Changing a nanobody against a helix-turn-helix protein

The target is a helix-turn-helix domain-containing protein from the Patescibacteria group, possibly just one domain of it. The binder is a 114-residue nanobody.

Target sequence: MSLGDDWPDLLTVKEVAKILRVAPLTVKRWGKRGKLPAIRINSRGDRRYKKEAVLWLLGAQPTEAGQTSNQ

Starting nanobody: QVQLVESGGGLVQVGGSLRLSCVVSGSVSEMVVIGWYRQAPGKRREMVADILKSLTAIYAGSVKGRFTISRDNAKKTSYLQMNNVKPEDTGVYYCRLLSDDIYWGQGTQVTVSS

Backbone model:
Amino acid sequence: MSLGDDWPDLLTVKEVAKILRVAPLTVKRWGKRGKLPAIRINSRGDRRYKKEAVLWLLGAQPTEAGQTSNQ
Amino acid sequence: QVQLVESGGGLVQVGGSLRLSCVVSGSVSEMVVIGWYRQAPGKRREMVADILKSLTAIYAGSVKGRFTISRDNAKKTSYLQMNNVKPEDTGVYYCRLLSDDIYWGQGTQVTVSS
């Protein structure tokens, strides 16, 4: 099982914070600093994060690993 | 304020072993993810290994089974044990820290000779 296989495609602030064991404010701060882009899903500005964006933040890009390890 | 200093790089023969260290200093709030990236001349910097607070380790496919990442939170240090090295492992190895922001070290050269 690779990292993120059991994650939803879109994660809430709380879900990201739980996975990484950080405060929700830290997750929002990464967004403000351009490190983790957020999707605003309603007029209240609630945030969602693409699973792929979280994996990119962690450095867990499947491109190199998938090309070499899968074959 | 936050500094990452890599050490342990150098010349190693094919099939040999090398251990890299990365020491984090300064006002670090927390080490969310610490890991190692590498860059060969003319190529993009690529992830080699990351280790999370949970101690879950993530490896690039090209190094899985040969490299082992670890972290010592008390010493604010990450280690990369490189075993059975190959020529394609040659490059500059950078430590990367995800904390309140992303921080990089200056890099340490690893050269695999045949």

The target's site includes helical Leu20, Trp30, Arg33, Leu57 and Leu58, with Leu3, Arg21, Val22, Lys35, Gly59 and Ala60 in loops. Numbering is sequential along each chain, rather than by an antibody scheme. All structures and binding effects here are predicted; none is measured. Each round changes the nanobody and is compared with the best design so far, and only improvements carry forward.

1. Q: How would Asp50→Asn, Ser54→Asp and Tyr59→Ile, all in CDR2, change the predicted interaction? A: They likely wouldn't change its strength. Asn50 rests on target Gly59, which Asp50 only grazes, but position 54 still just brushes target Arg21 and position 59 makes no lasting contact. Elsewhere the binder gains contacts with target Leu20 and Leu58, while its Met47 leaves Gly59. The starting design stays.

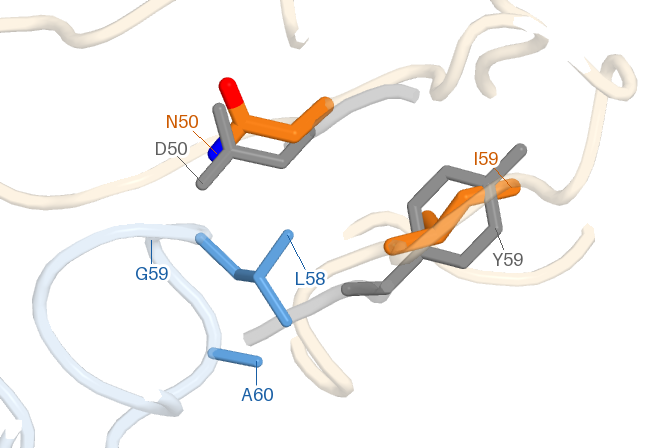
Asp50→Asn and Tyr59→Ile with target Leu58, Gly59 and Ala60; in close-ups, old side chains are gray, new ones orange and target residues blue. Here and below, any dashes link polar atoms that lie close in one sampled model; the text goes by what most predictions agree on, which may be fewer bonds.

2. Q: Are Asp50→Tyr and, in CDR3, Ser99→Thr neutral for binding? A: No, they are predicted to be beneficial, and both are kept. Tyr50 lies against target Leu58 and Gly59, a nonpolar patch that plausibly suits a ring better than a charge. Thr99 retains the backbone hydrogen bond to target Trp30. The pose also shifts: binder Val33 meets target Leu58, Leu52 meets target Leu3, and framework Tyr37 bonds to the backbone of target Gly59, which Met47 leaves. Neither change can be credited alone.

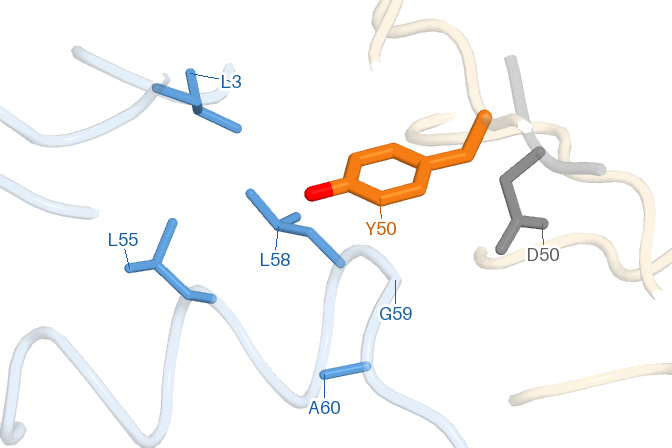
Asp50→Tyr with target Leu3, Leu55, Leu58, Gly59 and Ala60.

3. Q: Is Glu30→His in CDR1 a help, a hindrance or neither? A: A predicted hindrance, so it is dropped. Glu30 skims target Arg21 and Val22; His30 skims target Val22 and Thr26. Losing a negative charge near Arg21 may matter, though such faint contacts explain little.

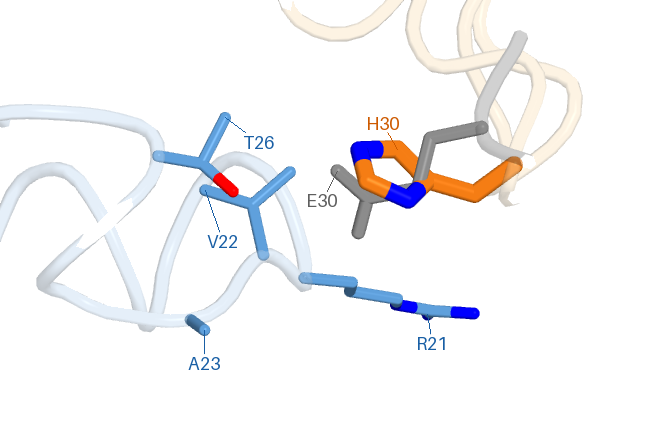
Glu30→His with target Arg21, Val22, Ala23 and Thr26.

4. Q: How would Tyr50→Ile, Thr99→Ser and Asp100→Glu affect the interaction? A: They are expected to strengthen it, and all carry forward. Ile50 sits against target Ala60 instead of Leu58 and Gly59, and Ser99 keeps the bond to target Trp30. Glu100 retains a backbone hydrogen bond to target Arg33 but lacks Asp100's salt bridges to target Arg29 and Arg33. Binder Val33 and Leu52 also lose their packing, so the contacts don't account for the gain.

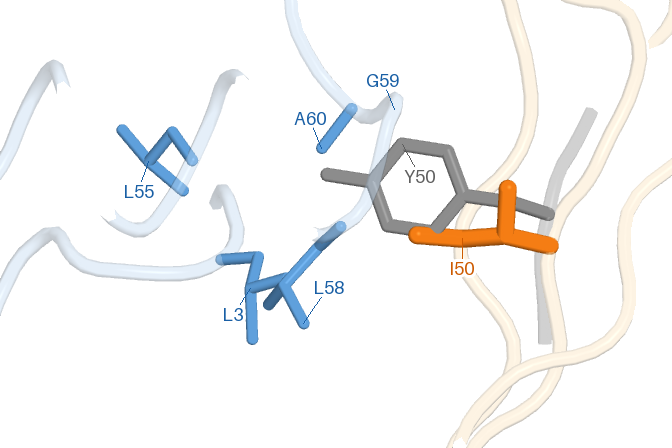
Tyr50→Ile with target Leu3, Leu55, Leu58, Gly59 and Ala60.

5. Q: Are Glu100→Phe and Asp101→Tyr in CDR3 neutral? A: No, they are modelled as detrimental and are discarded. Phe100 nestles against target Arg29, Trp30 and Arg33, its backbone bond moving from Arg33 to Trp30. Tyr101 gives up the salt bridge to target Lys35. Removing both acids beside this positive patch probably costs more than the new packing returns.

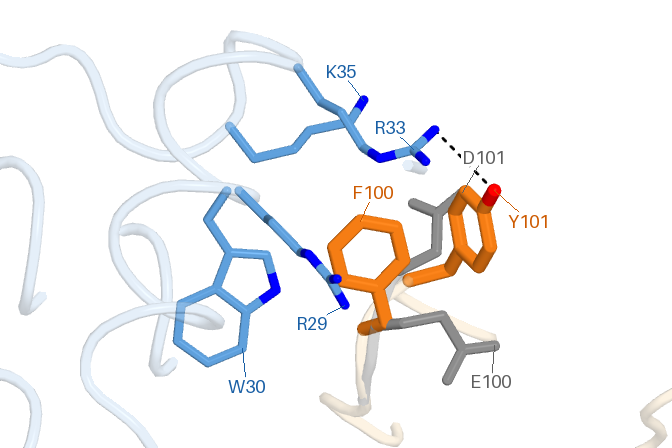
Glu100→Phe and Asp101→Tyr with target Arg29, Trp30, Arg33 and Lys35.

6. Q: What is the verdict on Glu100→Gln: help, hindrance or neither? A: Neither, by the prediction, and Glu100 stays. Both residues make the backbone hydrogen bond to target Arg33, which needs no side-chain charge. The charge here thus seems dispensable, at least while binder Asp101 remains.

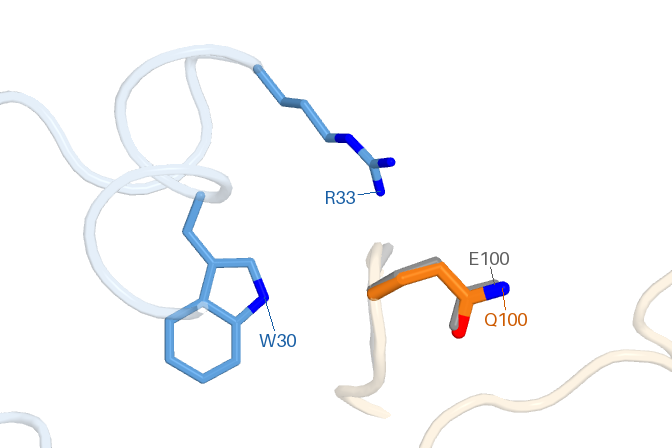
Glu100→Gln with target Trp30 and Arg33.

7. Q: What would Val33→Leu in CDR1 and Ile102→Val in CDR3 do to binding? A: They are predicted to weaken it, and neither is kept. The longer Leu33 presses on target Leu58, which Val33 hardly reaches, while the shorter Val102 loses a light touch on target Leu57. These small differences don't reveal which change is responsible.

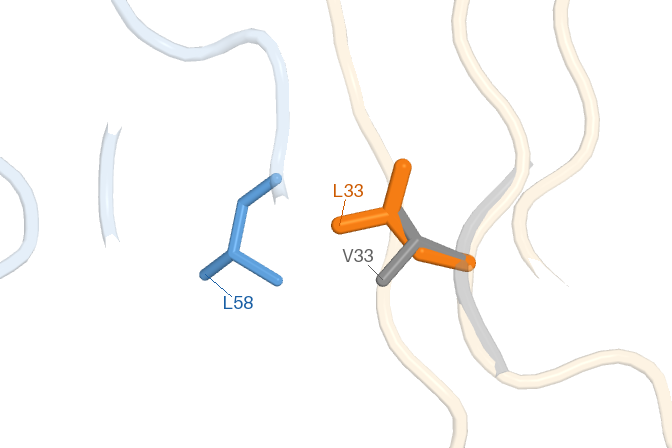
Val33→Leu with target Leu58.

8. Q: Is the combination of Glu30→Arg, Leu98→Asn and Ser99→Asn neutral? A: No, it is predicted to be severely detrimental and is abandoned. No reliable binding arrangement emerges, so new contacts are unknown. Polar Asn98 replaces a leucine that fits against target Trp30 and Leu57, and Arg30 puts positive charge where Glu30 neighbours target Arg21. Either could hurt, as could altering Ser99, which bonds to target Trp30.

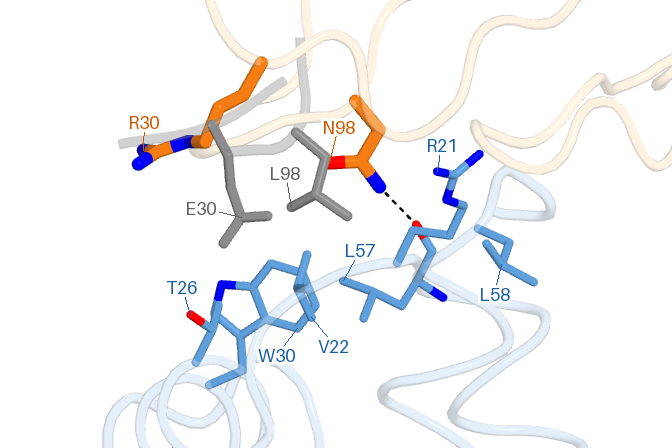
Leu98→Asn and Glu30→Arg with target Arg21, Val22, Thr26, Trp30, Leu57 and Leu58.

9. Q: Does Ile58→Gln in CDR2 help, hinder or do neither? A: It is computed to help, and joins the best design so far. Glutamine rests on target Leu3 just as isoleucine does, while binder Val33 regains target Leu58 and binder Leu52 regains target Leu3. The benefit may therefore come from letting other hydrophobic side chains settle closer.

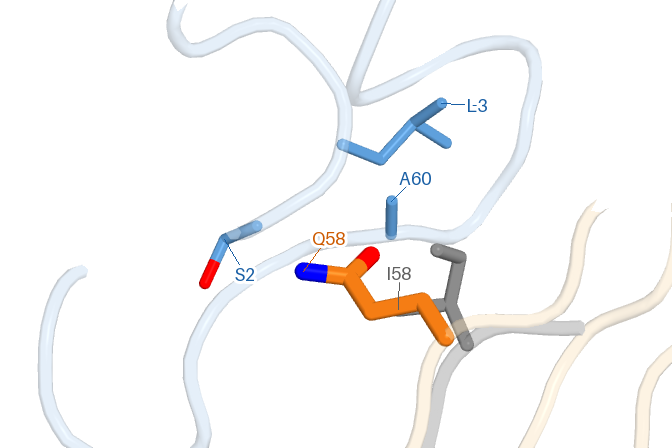
Ile58→Gln with target Ser2, Leu3 and Ala60.

10. Q: How would Glu30→Thr and Val32→Trp in CDR1 alter the interaction? A: They are expected to weaken it greatly, so both are dropped. Thr30 loses Glu30's faint contacts. Val32 fits against target Leu20, Val22 and Trp30, whereas Trp32 misses Leu20. Binder Lys53 lets go of target Arg21 and Leu52 of target Leu3, although Arg96 gains a bond to target Trp56's backbone. The bulky ring may be prising CDR2 away.

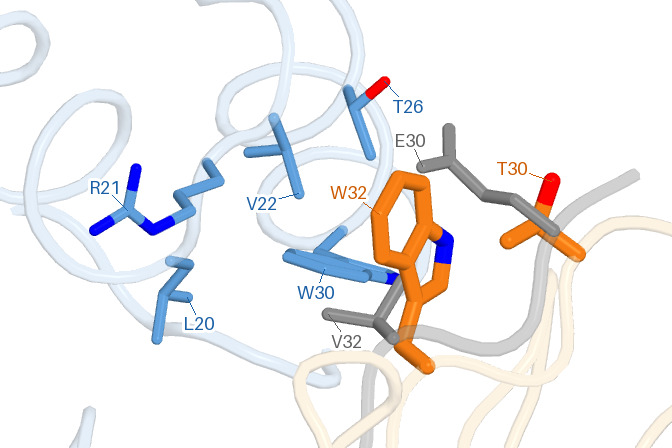
Val32→Trp and Glu30→Thr with target Leu20, Arg21, Val22, Thr26 and Trp30.

11. Q: Is Ser99→Ala a neutral change? A: Yes, it is predicted to be neutral, and Ser99 remains. The hydrogen bond to target Trp30 comes from the binder's backbone, so alanine makes it too. The serine hydroxyl appears unnecessary.

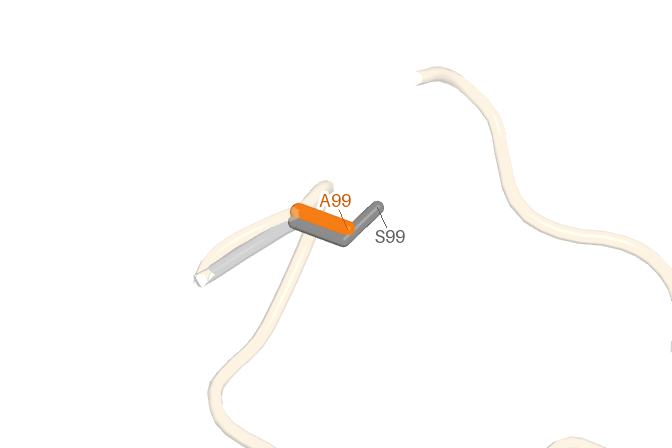
Ser99→Ala, with no target residue close enough to be drawn.

12. Q: Is Arg96→Tyr in CDR3 a help, a hindrance or neither? A: A major predicted hindrance, so Arg96 stays. Arginine hydrogen-bonds to the backbones of target Leu57 and Leu58. Tyrosine keeps only the Leu57 bond, and leans on target Leu58 and Gly59. Arginine's several donors and positive charge probably suit the exposed carbonyls at this helix end in a way that packing cannot replace.

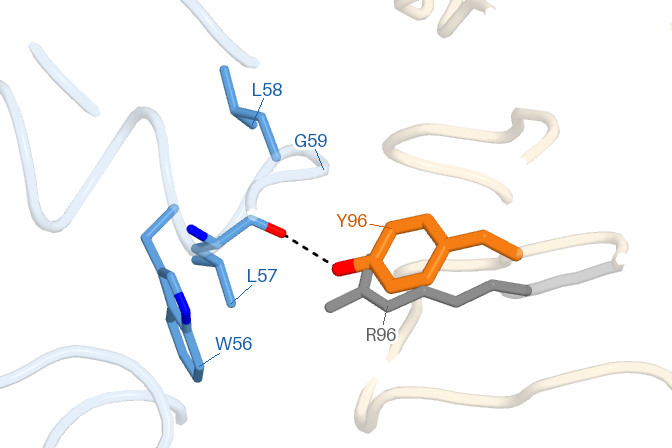
Arg96→Tyr with target Trp56, Leu57, Leu58 and Gly59.

13. Q: How would Val33→Leu, Ile50→Asp and Gln58→Ile affect binding? A: They are modelled to weaken it sharply, and are rejected. No dependable pose is found. The original three residues cover target Leu58, Ala60 and Leu3. Aspartate may be unwelcome on that nonpolar surface, although the starting design accommodates it. This set also undoes round 9 and repeats a change from round 7, so the cause may be shared.

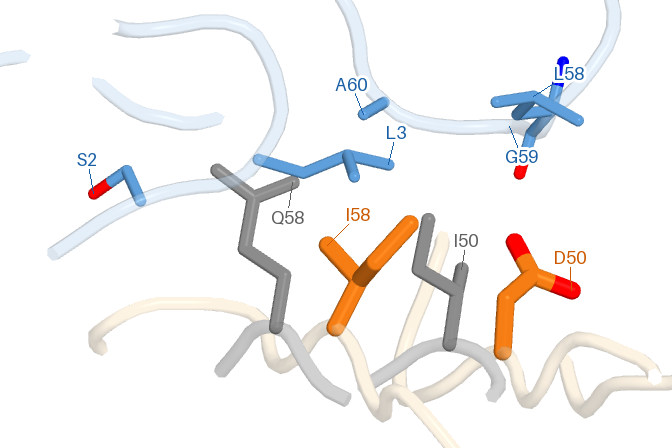
Gln58→Ile and Ile50→Asp with target Ser2, Leu3, Leu58, Gly59 and Ala60.

14. Q: Is Ser54→Gly neutral for binding? A: No, it is predicted to be detrimental, and Ser54 stays. Both residues only brush target Arg21, so contacts offer no explanation. Glycine may make CDR2 more flexible beside binder Lys53, which bonds to that arginine's backbone.

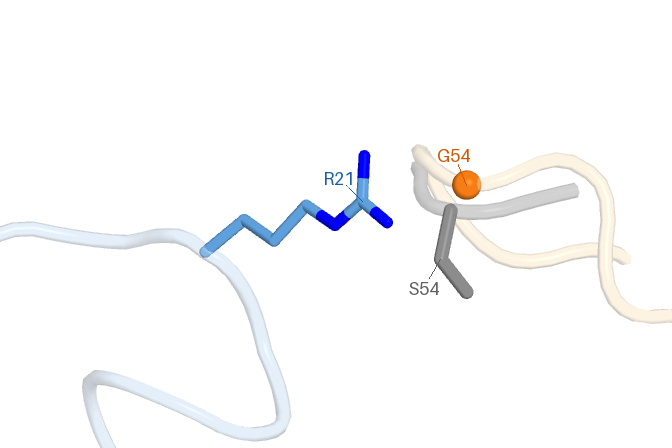
Ser54→Gly with target Arg21.

15. Q: What is the verdict on Ser29→Thr in CDR1? A: Neither help nor hindrance is predicted, and Ser29 is retained. Neither residue holds a contact with the target, so the extra methyl group presumably has little to act on.

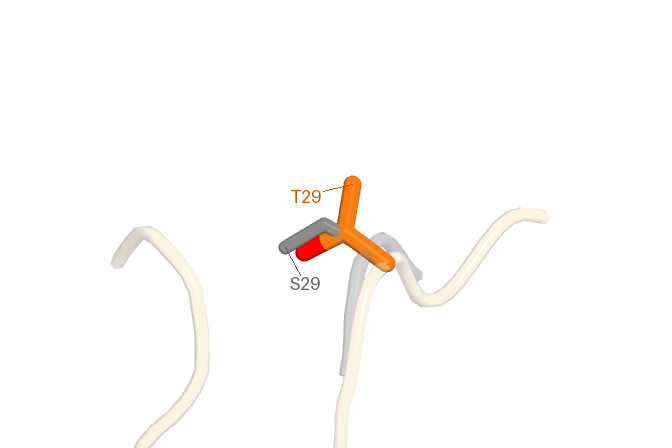
Ser29→Thr, with no target residue close enough to be drawn.

16. Q: What would Val32→Ala and Arg96→Met do to the interaction? A: They are expected to weaken it greatly, and are discarded. Ala32 keeps target Trp30 but loses Leu20 and Val22. Met96 cannot donate arginine's hydrogen bonds and only grazes target Leu58, while binder Tyr37 loses its bond to target Gly59. New contacts from binder Glu30 to target Val22, Ala23 and Thr26 apparently fail to compensate.

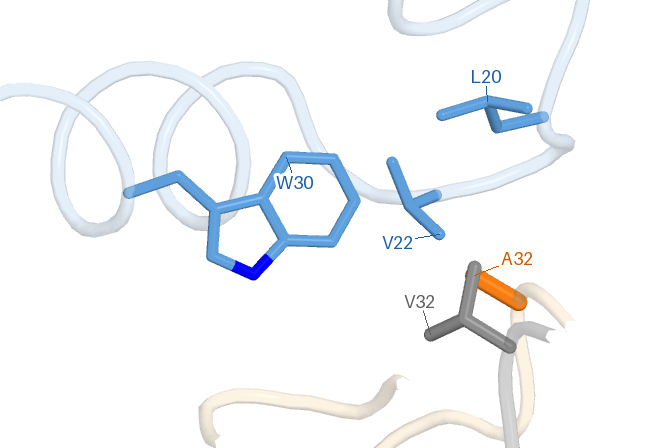
Val32→Ala with target Leu20, Val22 and Trp30.

17. Q: Are Val32→Ile, Leu52→Ile and Asp101→Lys neutral together? A: No, they are computed to be strongly detrimental, and none is kept. Ile32 preserves valine's contacts, and Ile52 trades target Leu3 for Leu58. Lys101 replaces the salt bridge to target Lys35 with a like charge, a plausible but unisolated cause. Binder Leu55 gains target Arg21, but Val33 loses target Leu58 and Ser99 its bond to target Trp30.

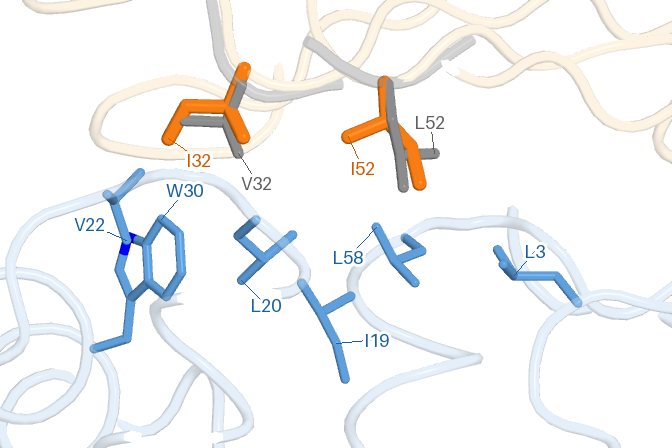
Val32→Ile and Leu52→Ile with target Leu3, Ile19, Leu20, Val22, Trp30 and Leu58.

18. Q: Do Ile50→Leu and Glu100→Asp help, hinder or do neither? A: Neither, in the prediction, so the best design so far stands. Leu50 covers target Gly59 and Ala60 rather than Leu58 and Ala60, and Asp100 swaps the backbone bond to target Arg33 for a salt bridge. Both changes preserve the chemistry, though opposing effects could cancel.

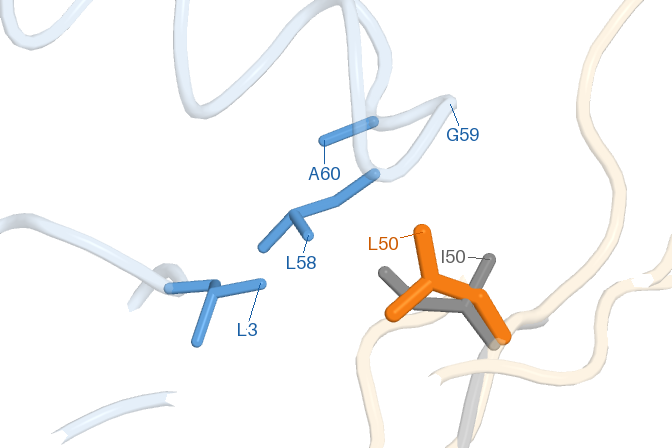
Ile50→Leu with target Leu3, Leu58, Gly59 and Ala60.

The best design overall comes from round 9 and differs from the start by Asp50→Ile, Ile58→Gln and Asp100→Glu. Its predicted binding is far better, with a confidently modelled interface.

Final nanobody: QVQLVESGGGLVQVGGSLRLSCVVSGSVSEMVVIGWYRQAPGKRREMVAIILKSLTAQYAGSVKGRFTISRDNAKKTSYLQMNNVKPEDTGVYYCRLLSEDIYWGQGTQVTVSS

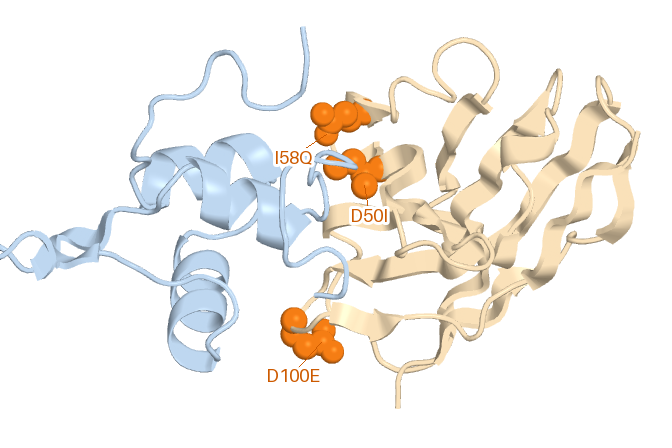
The whole final complex, with the target pale blue, the binder pale orange and side chains that differ from the start as orange spheres.

For this target, the predictions favor hydrophobic packing bordered by backbone hydrogen bonds. Binder Val32 covers target Leu20, Val22 and Trp30, and Leu98 covers target Trp30 and Leu57. Binder Val33 and a nonpolar residue at 50 meet target Leu58, while Leu52 and Gln58 meet target Leu3. Arginine is clearly favored at binder 96, bonding to the target's Leu57 and Leu58 backbone; binder Tyr37 and Lys53 bond to the backbones of target Gly59 and Arg21. An acid at binder 101 suits target Lys35. Binder positions 99 and 100 bond through their backbones and tolerate conservative changes.

The predictions disfavor tyrosine at binder 96, histidine at 30 and glycine at 54. On evidence from combined changes only, they also argue against resizing Val32 or Val33, making Leu98 polar, returning aspartate to 50 and removing the acid at 101.